# Reading mutations in a nanobody against mycoredoxin 1

Target, mycoredoxin 1 from Actinomycetes: MSNEQHVTIYAADWCPFCQRLRKALDRTETPYALVDVEADEQASEWVKSVNNGDRIVPTVKYSDGTTATNPAASEVRRKLEELQG

Starting nanobody (VHH): QVQLVESGGRLVQTGGSLRLSCAASGDTFRLINMGWFRQAPGKEREFVAAIDWFDGSTYYADSVAGRFTISRDNAKNTVALQMNSLKPEDTAIYYCAALLLSGNAASPLYWGQGTQVTVSS

In silico complex, binder last:
């Protein structure tokens, strides 16, 4: 029953944009679940499906079904507040 | 697009050392990271090591940390993986990989054909 149910980050371990987003969210203790697209073929295909066929990371999926490609941490936090309220 | 060509894979004994090399050509202006993945028989491909093309920061999987060293030559668009203290579980096909910039995000991973490393017990 964690707040990770609202925010899921699809990422690759060595992607600098993924690292930057995660660091910013960790600094504010913003909850999220993490999915490694290199280790999960279904996740990789899903990321392609929401990015016109390209596996673009980081891609964020929210609990309401919407997505964001490489969003700012403030954008993620704002969306999370909406989803919690 | 980039093309990646690996070299250096061979049979070595446990405790031995091996150096892999990978050269990138093509759209190298967009490189943001280069690195190595490996796939052992019957297993999923796994991350090994990477280097940030801009600032030189290195990243290693826990299973290889302290034994493997990644390095780069930006002028030649090459990376090398120095593998020391090799173990039989390091046996795998090693793939060079590259991340390219697409807008302000990373996409997609480009792969080489792979080079076989076999560590005998």
């Amino acid at each position: 029953m964690s707040n990770e149910q609202h925010v899921t980050i699809y990422a690759a371990d060595w992607c600098p944009f993924c690292q930057r987003l995660r660091k910013a969210l960790d600094r504010t203790e913003t909850p999220y679940a993490l999915v490694d697209v290199e280790a999960d073929e279904q996740a990789s295909e899903w990321v392609k499906s929401v990015n016109n066929g390209d596996r673009i990371v980081p891609t964020v999926k929210y609990s309401d079904g919407t997505t964001a490609t490489n969003p700012a941490a403030s954008e993620v936090r704002r969306k999370l507040e909406e989803l919690q309220g | 697009q980039v093309q990646l060509v690996e070299s250096g894979g061979r049979l070595v004994q446990t405790g031995g050392s091996l150096r892999l090399s990978c050269a990138a050509s093509g759209d190298t202006f967009r490189l943001i990271n280069m690195g190595w993945f490996r796939q052992a028989p019957g297993k999923e491909r796994e991350f090994v090591a990477a280097i940030d093309w801009f600032d030189g920061s290195t990243y290693y999987a826990d299973s290889v940390a302290g034994r493997f060293t990644i390095s780069r030559d930006n002028a030649k668009n090459t990376v090398a993986l120095q593998m020391n203290s090799l173990k039989p579980e390091d046996t795998a096909i090693y793939y060079c990989a590259a991340l390219l910039l697409s807008g302000n995000a990373a996409s997609p991973l480009y792969w080489g054909q792979g080079t076989q490393v076999t560590v005998s017990s």

The site on the target includes loop residues A12, W14, C15, V37, E38, A39, D54, R55, I56, V57, P58 and N70, helix residues P16, F17 and S44, and strand residue T69. Numbering runs sequentially along each chain rather than following an antibody scheme.

All structures and binding effects here are computed predictions, not measurements. Each candidate mutates the reference, meaning the best nanobody so far. The first reference is the starting design, which cannot be placed on the target with confidence.

## 1. P108→A

Q: Is P108→A, in CDR3, a neutral change for predicted binding?

A: No, it is predicted to be beneficial. The nanobody now has a credible pose, with A108 just grazing target R55 and I56. So little contact suggests a backbone effect: without proline's constraining ring, the loop may settle more easily against the target. This candidate becomes the reference.

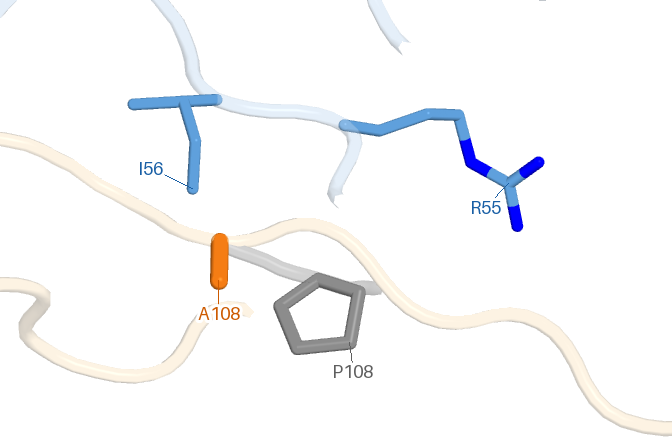
P108→A near target R55 and I56, with the old side chain gray, the new one orange and target residues blue. Only one of the repeated predictions is pictured each time, with dashes for its possible hydrogen bonds; the discussion ignores those that don't recur across predictions.

## 2. S107→W

Q: Predict the consequence of S107→W, in CDR3, for target engagement.

A: Probably much weaker engagement. S107 forms a backbone-to-backbone hydrogen bond with target V57, whereas the tryptophan candidate has no reliable pose. A residue held so close to the target may have no room for an indole ring. The reference keeps S107.

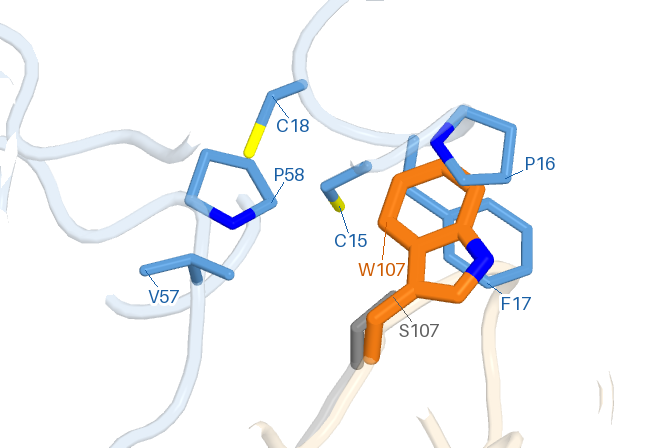
S107→W laid onto the earlier design's pose, with target C15, P16, F17 and V57.

## 3. S107→R/A108→G

Q: Categorise S107→R/A108→G, both in CDR3: affinity-enhancing, affinity-reducing or affinity-neutral.

A: Affinity-reducing, by prediction. The reference bonds to target V57 through S107 and brushes R55 and I56 through A108, but this candidate's placement is uncertain. Arginine may be too long, or glycine may loosen the loop; the pairing leaves the cause open. Neither is kept.

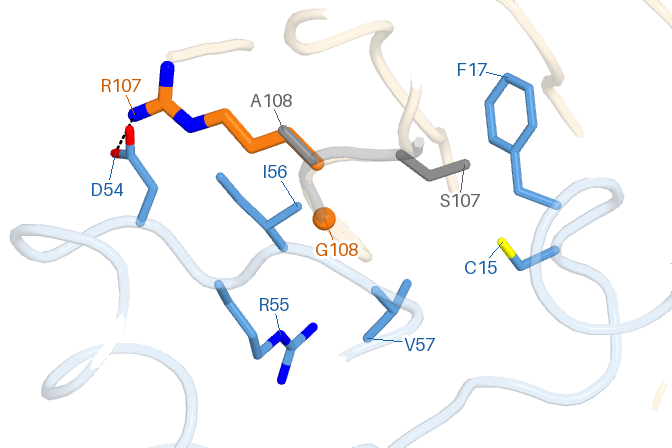
S107→R/A108→G with target F17, R55, I56 and V57.

## 4. G35→L

Q: Classify the CDR1 variant G35→L as affinity-enhancing, affinity-reducing or neutral.

A: It is predicted to be strongly affinity-reducing. G35 only skims target W14, and with leucine there no convincing pose emerges. Glycine's lack of a side chain plausibly leaves the space that the target's indole needs. G35 stays.

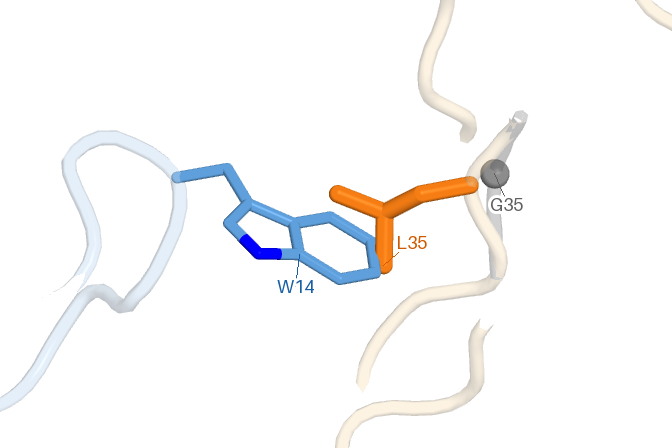
G35→L laid onto the earlier design's pose, beside target W14.

## 5. N104→G

Q: Relative to the reference, would N104→G, in CDR3, be expected to raise or lower binding?

A: Neither; it would likely leave binding about the same. Neither asparagine nor glycine makes a lasting target contact here, so the amide side chain appears to contribute little. The reference retains N104.

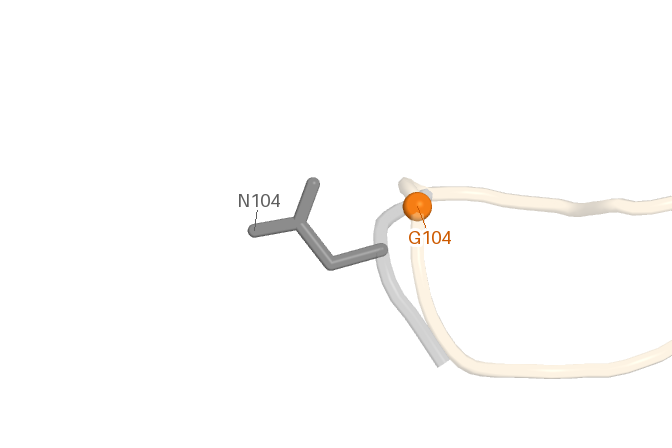
N104→G, with no target residue close enough to be drawn.

## 6. S107→A

Q: Where does the CDR3 variant S107→A land relative to the reference?

A: Above it, in predicted binding. Alanine preserves serine's backbone hydrogen bond with target V57 and also rests against target F17. A small nonpolar methyl group probably suits that aromatic ring better than a hydroxyl does. The gain comes even though binder N33 loses its hydrogen bond to the backbone of target W14. This is the new reference.

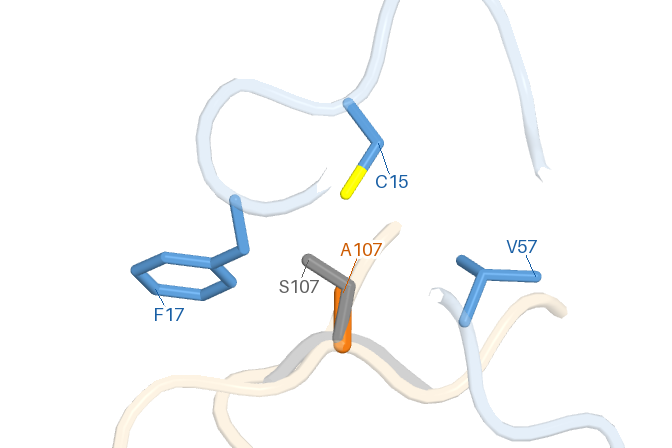
S107→A with target C15, F17 and V57.

## 7. M34→V/A107→I

Q: Is M34→V/A107→I, spanning CDR1 and CDR3, neutral for predicted binding?

A: No, it is predicted to be highly detrimental. Binder position 34 has only marginal contact with target W14, before and after. I107 keeps the V57 bond and F17 contact and reaches target C15, but binder A105 loses target F17 and binder A106 loses target N70. The larger, branched side chain may displace its neighbours, although M34→V could share the blame. Both are discarded.

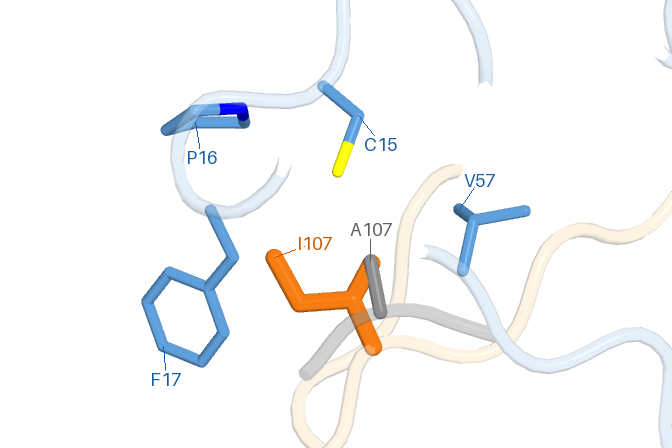
A107→I with target C15, P16, F17 and V57.

## 8. G35→L/A107→T

Q: Predict the consequence of G35→L/A107→T, in CDR1 and CDR3, for target engagement.

A: Probably far weaker engagement. The reference has G35 at the edge of target W14, and A107 against F17 and bonded to V57; the candidate has no dependable pose. G35→L has already produced such a result alone, so this says little about threonine at 107. The reference stands.

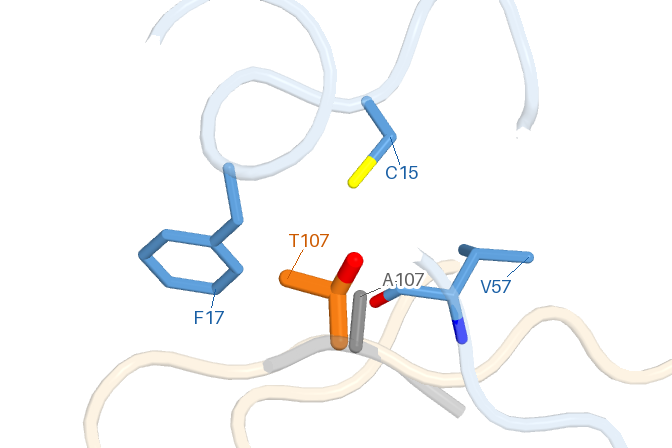
A107→T laid onto the earlier design's pose, with target C15, F17 and V57.

## 9. A105→G

Q: Categorise A105→G, in CDR3: affinity-enhancing, affinity-reducing or affinity-neutral.

A: Affinity-enhancing, as modelled. Glycine gives up alanine's contact with target F17 but keeps the backbone hydrogen bond to target N70. Losing a contact does not explain a gain; perhaps glycine's conformational freedom lets the loop turn with less strain. G105 joins the reference.

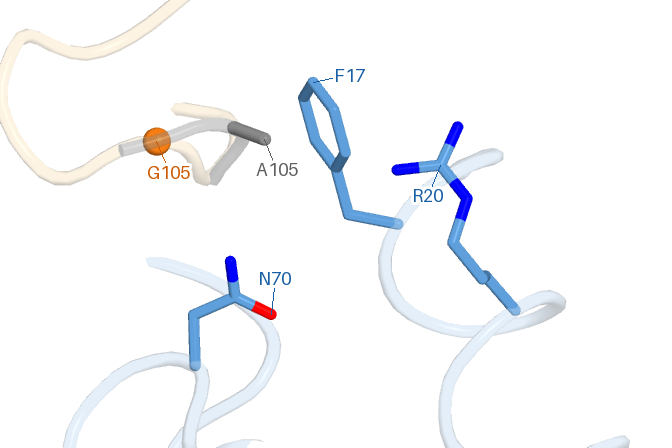
A105→G with target F17, R20 and N70.

## 10. L109→F

Q: Classify the CDR3 variant L109→F as affinity-enhancing, affinity-reducing or neutral.

A: Strongly affinity-reducing, according to the prediction. Like leucine, phenylalanine lies against target W14, E38 and R55 and hydrogen-bonds to R55 through its backbone. Binder N33 even regains its bond to the target's W14 backbone. These contacts do not account for the drop, though a rigid ring may fit less comfortably than leucine. L109 remains.

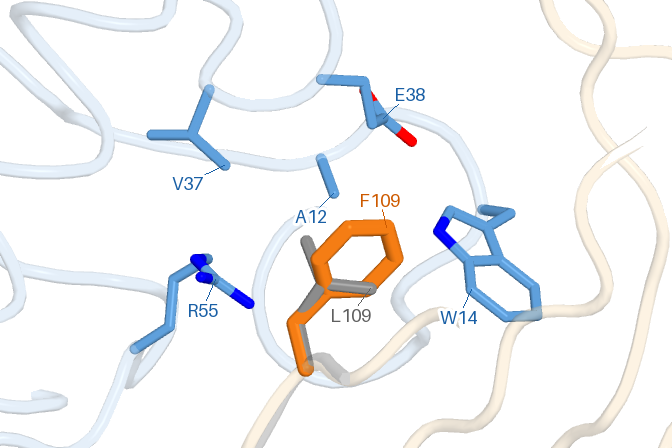
L109→F with target W14, E38 and R55.

## 11. I32→Y

Q: Relative to the reference, would I32→Y, in CDR1, be expected to raise or lower binding?

A: Lower it sharply, most likely. I32 lightly touches target P16 and F17, and the tyrosine candidate cannot be placed reliably. Light contact need not mean spare room: the longer aromatic side chain may crowd those target rings. I32 is retained.

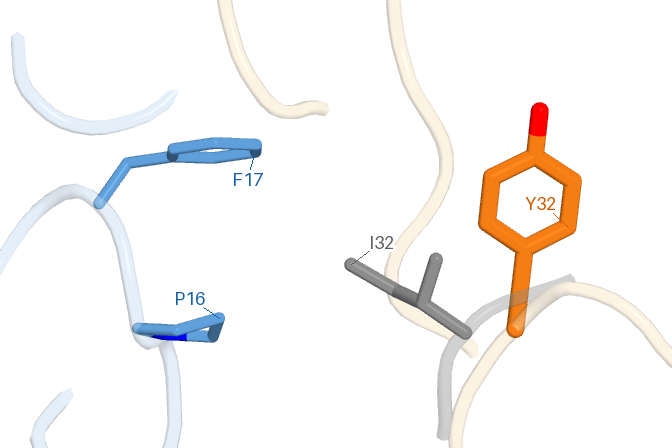
I32→Y laid onto the earlier design's pose, beside target P16 and F17.

## 12. A50→S/L99→M

Q: Where does A50→S/L99→M, in CDR2 and CDR3, land relative to the reference?

A: Its predicted binding is above the reference's. Both positions keep their target partners: W14 for residue 50, and W14 and C15 for residue 99. Elsewhere, binder I32 now nestles against target F17, while binder L109 trades target W14 and E38 for V57. Flexible methionine or serine's added hydroxyl may adjust the fit around W14, but neither can be credited alone. Both carry forward into the new reference.

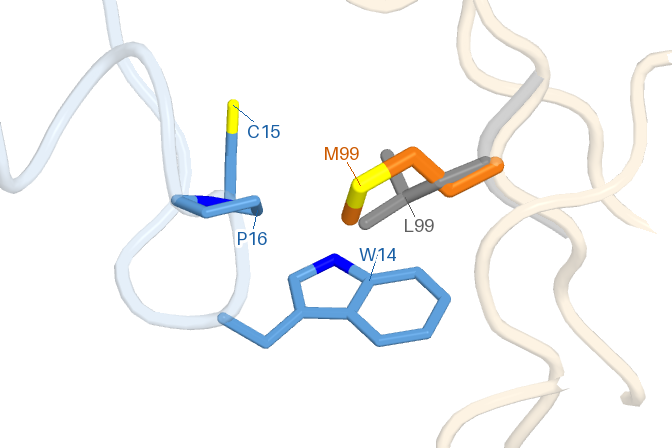
L99→M with target W14, C15 and P16.

## 13. L31→I/D52→E

Q: Is L31→I/D52→E, in CDR1 and CDR2, neutral for predicted binding?

A: Yes, it is predicted to be roughly neutral. Neither position engages the target consistently, before or after. Both mutations are also conservative, preserving hydrophobicity at 31 and negative charge at 52, which fits the lack of effect. The reference is unchanged.

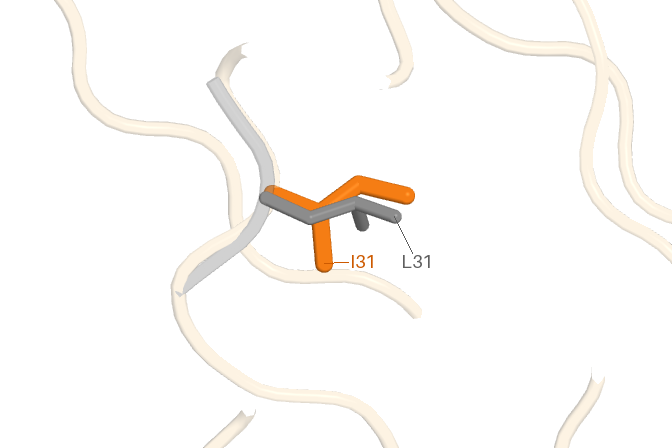
L31→I, with no target residue near enough to be drawn.

## 14. A107→L

Q: Predict the consequence of A107→L, in CDR3, for target engagement.

A: Probably much weaker engagement. Alanine sits against target F17 while bonding to the V57 backbone, but leucine leaves the pose unresolved. Since this mutation stands alone and is nonpolar, size is the likely problem. That agrees with the poorer predictions for candidates carrying W, R, I or T here. A107 stays.

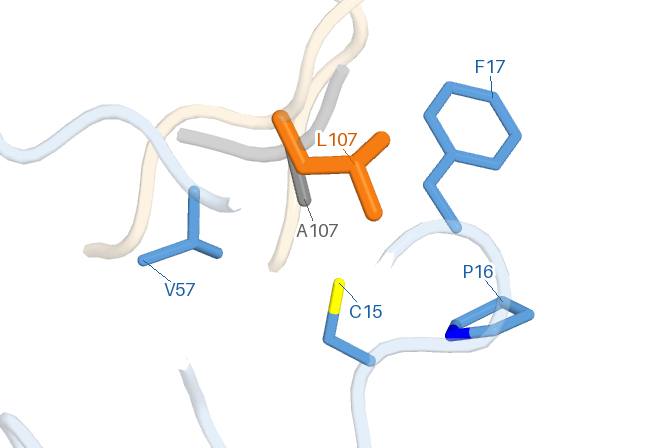
A107→L with target C15, P16, F17 and V57.

## 15. A108→P

Q: Categorise A108→P, in CDR3: affinity-enhancing, affinity-reducing or affinity-neutral.

A: Markedly affinity-reducing, in the model. Where alanine grazes target R55 and I56, proline presses against V57, and the pose shifts. Binder S102 gains a hydrogen bond to target D54 and contact with I56, and binder N104 bonds to the target's T69 backbone.

In exchange, binder F37 loses target E38, S50 loses target W14, and G105 loses its bond to target N70. As with the starting design, proline seems to hinder the loop's preferred arrangement. The reference keeps A108.

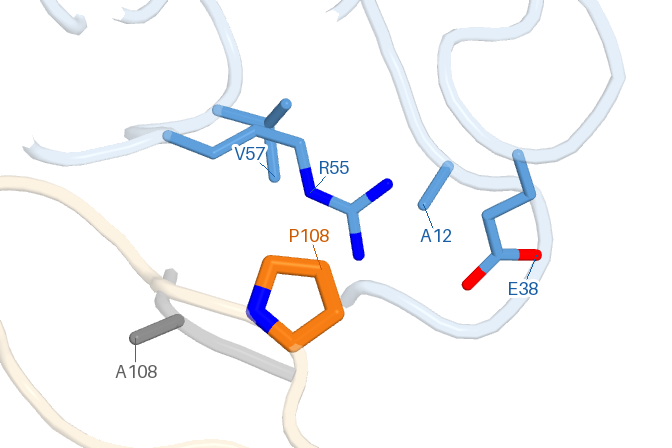
A108→P with the old binder laid onto the new pose, showing target A12, E38, R55 and V57.

## 16. A97→T

Q: Classify the CDR3 variant A97→T as affinity-enhancing, affinity-reducing or neutral.

A: It is expected to be affinity-reducing. Both residues lie against target W14, so the contacts alone give no explanation. Threonine's branching and polar hydroxyl may suit the indole less well than a simple methyl group. A97 is kept.

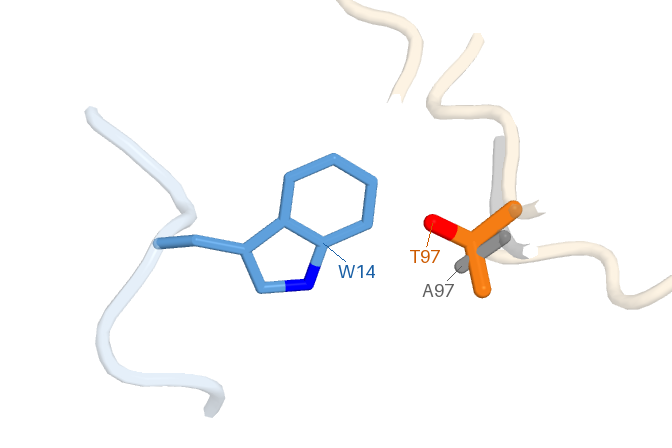
A97→T beside target W14.

## The resulting design

The best design overall is candidate 12, which differs from the start by A50→S/L99→M/A105→G/S107→A/P108→A. Its predicted binding is far better than the starting design's, and its interface is modelled with confidence.

Final nanobody: QVQLVESGGRLVQTGGSLRLSCAASGDTFRLINMGWFRQAPGKEREFVASIDWFDGSTYYADSVAGRFTISRDNAKNTVALQMNSLKPEDTAIYYCAAMLLSGNGAAALYWGQGTQVTVSS

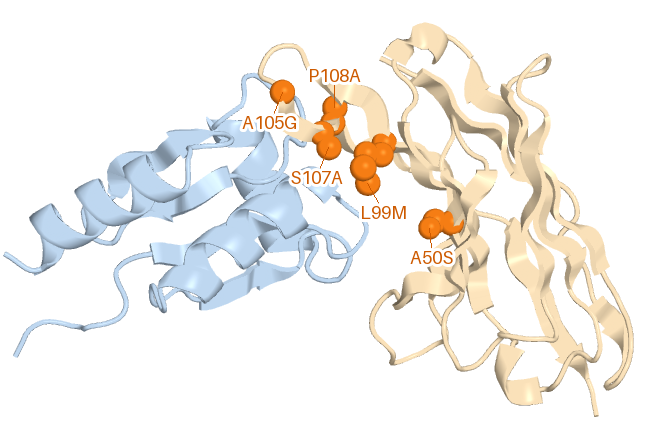
The whole final complex, with the target pale blue, the binder pale orange and side chains that differ from the start as orange spheres.

## What this target wants

The predictions favor a close fit around target W14, supplied by binder N33, F37, S50, A97 and M99, with M99 also reaching target C15. Glycine at 35 and alanine at 97 appear to leave the indole room. Target F17 takes aliphatic partners: binder I32, L101 and A107.

They also favor a CDR3 whose backbone can hydrogen-bond to the target: N104 and G105 to N70, A107 to V57, and L109 to R55. Binder A106 lies against target N70, and L109 against target R55 and V57. Glycine is preferred to alanine at 105, and alanine does best of the residues tried at 107 and 108.

The framework contributes too, although these positions go unmutated. Binder W111 hydrogen-bonds to target E38 and contacts both E38 and R55, F37 also meets E38, and E44 rests on target A39.

The changes to avoid, by prediction, are bulk at 35 or 107, tyrosine at 32, phenylalanine at 109, threonine at 97 and proline at 108. The mutations tried at 31, 52 and 104 make little difference. Overall, the models favor compact side chains that let the two backbones meet, and an added contact does not by itself signal a better design.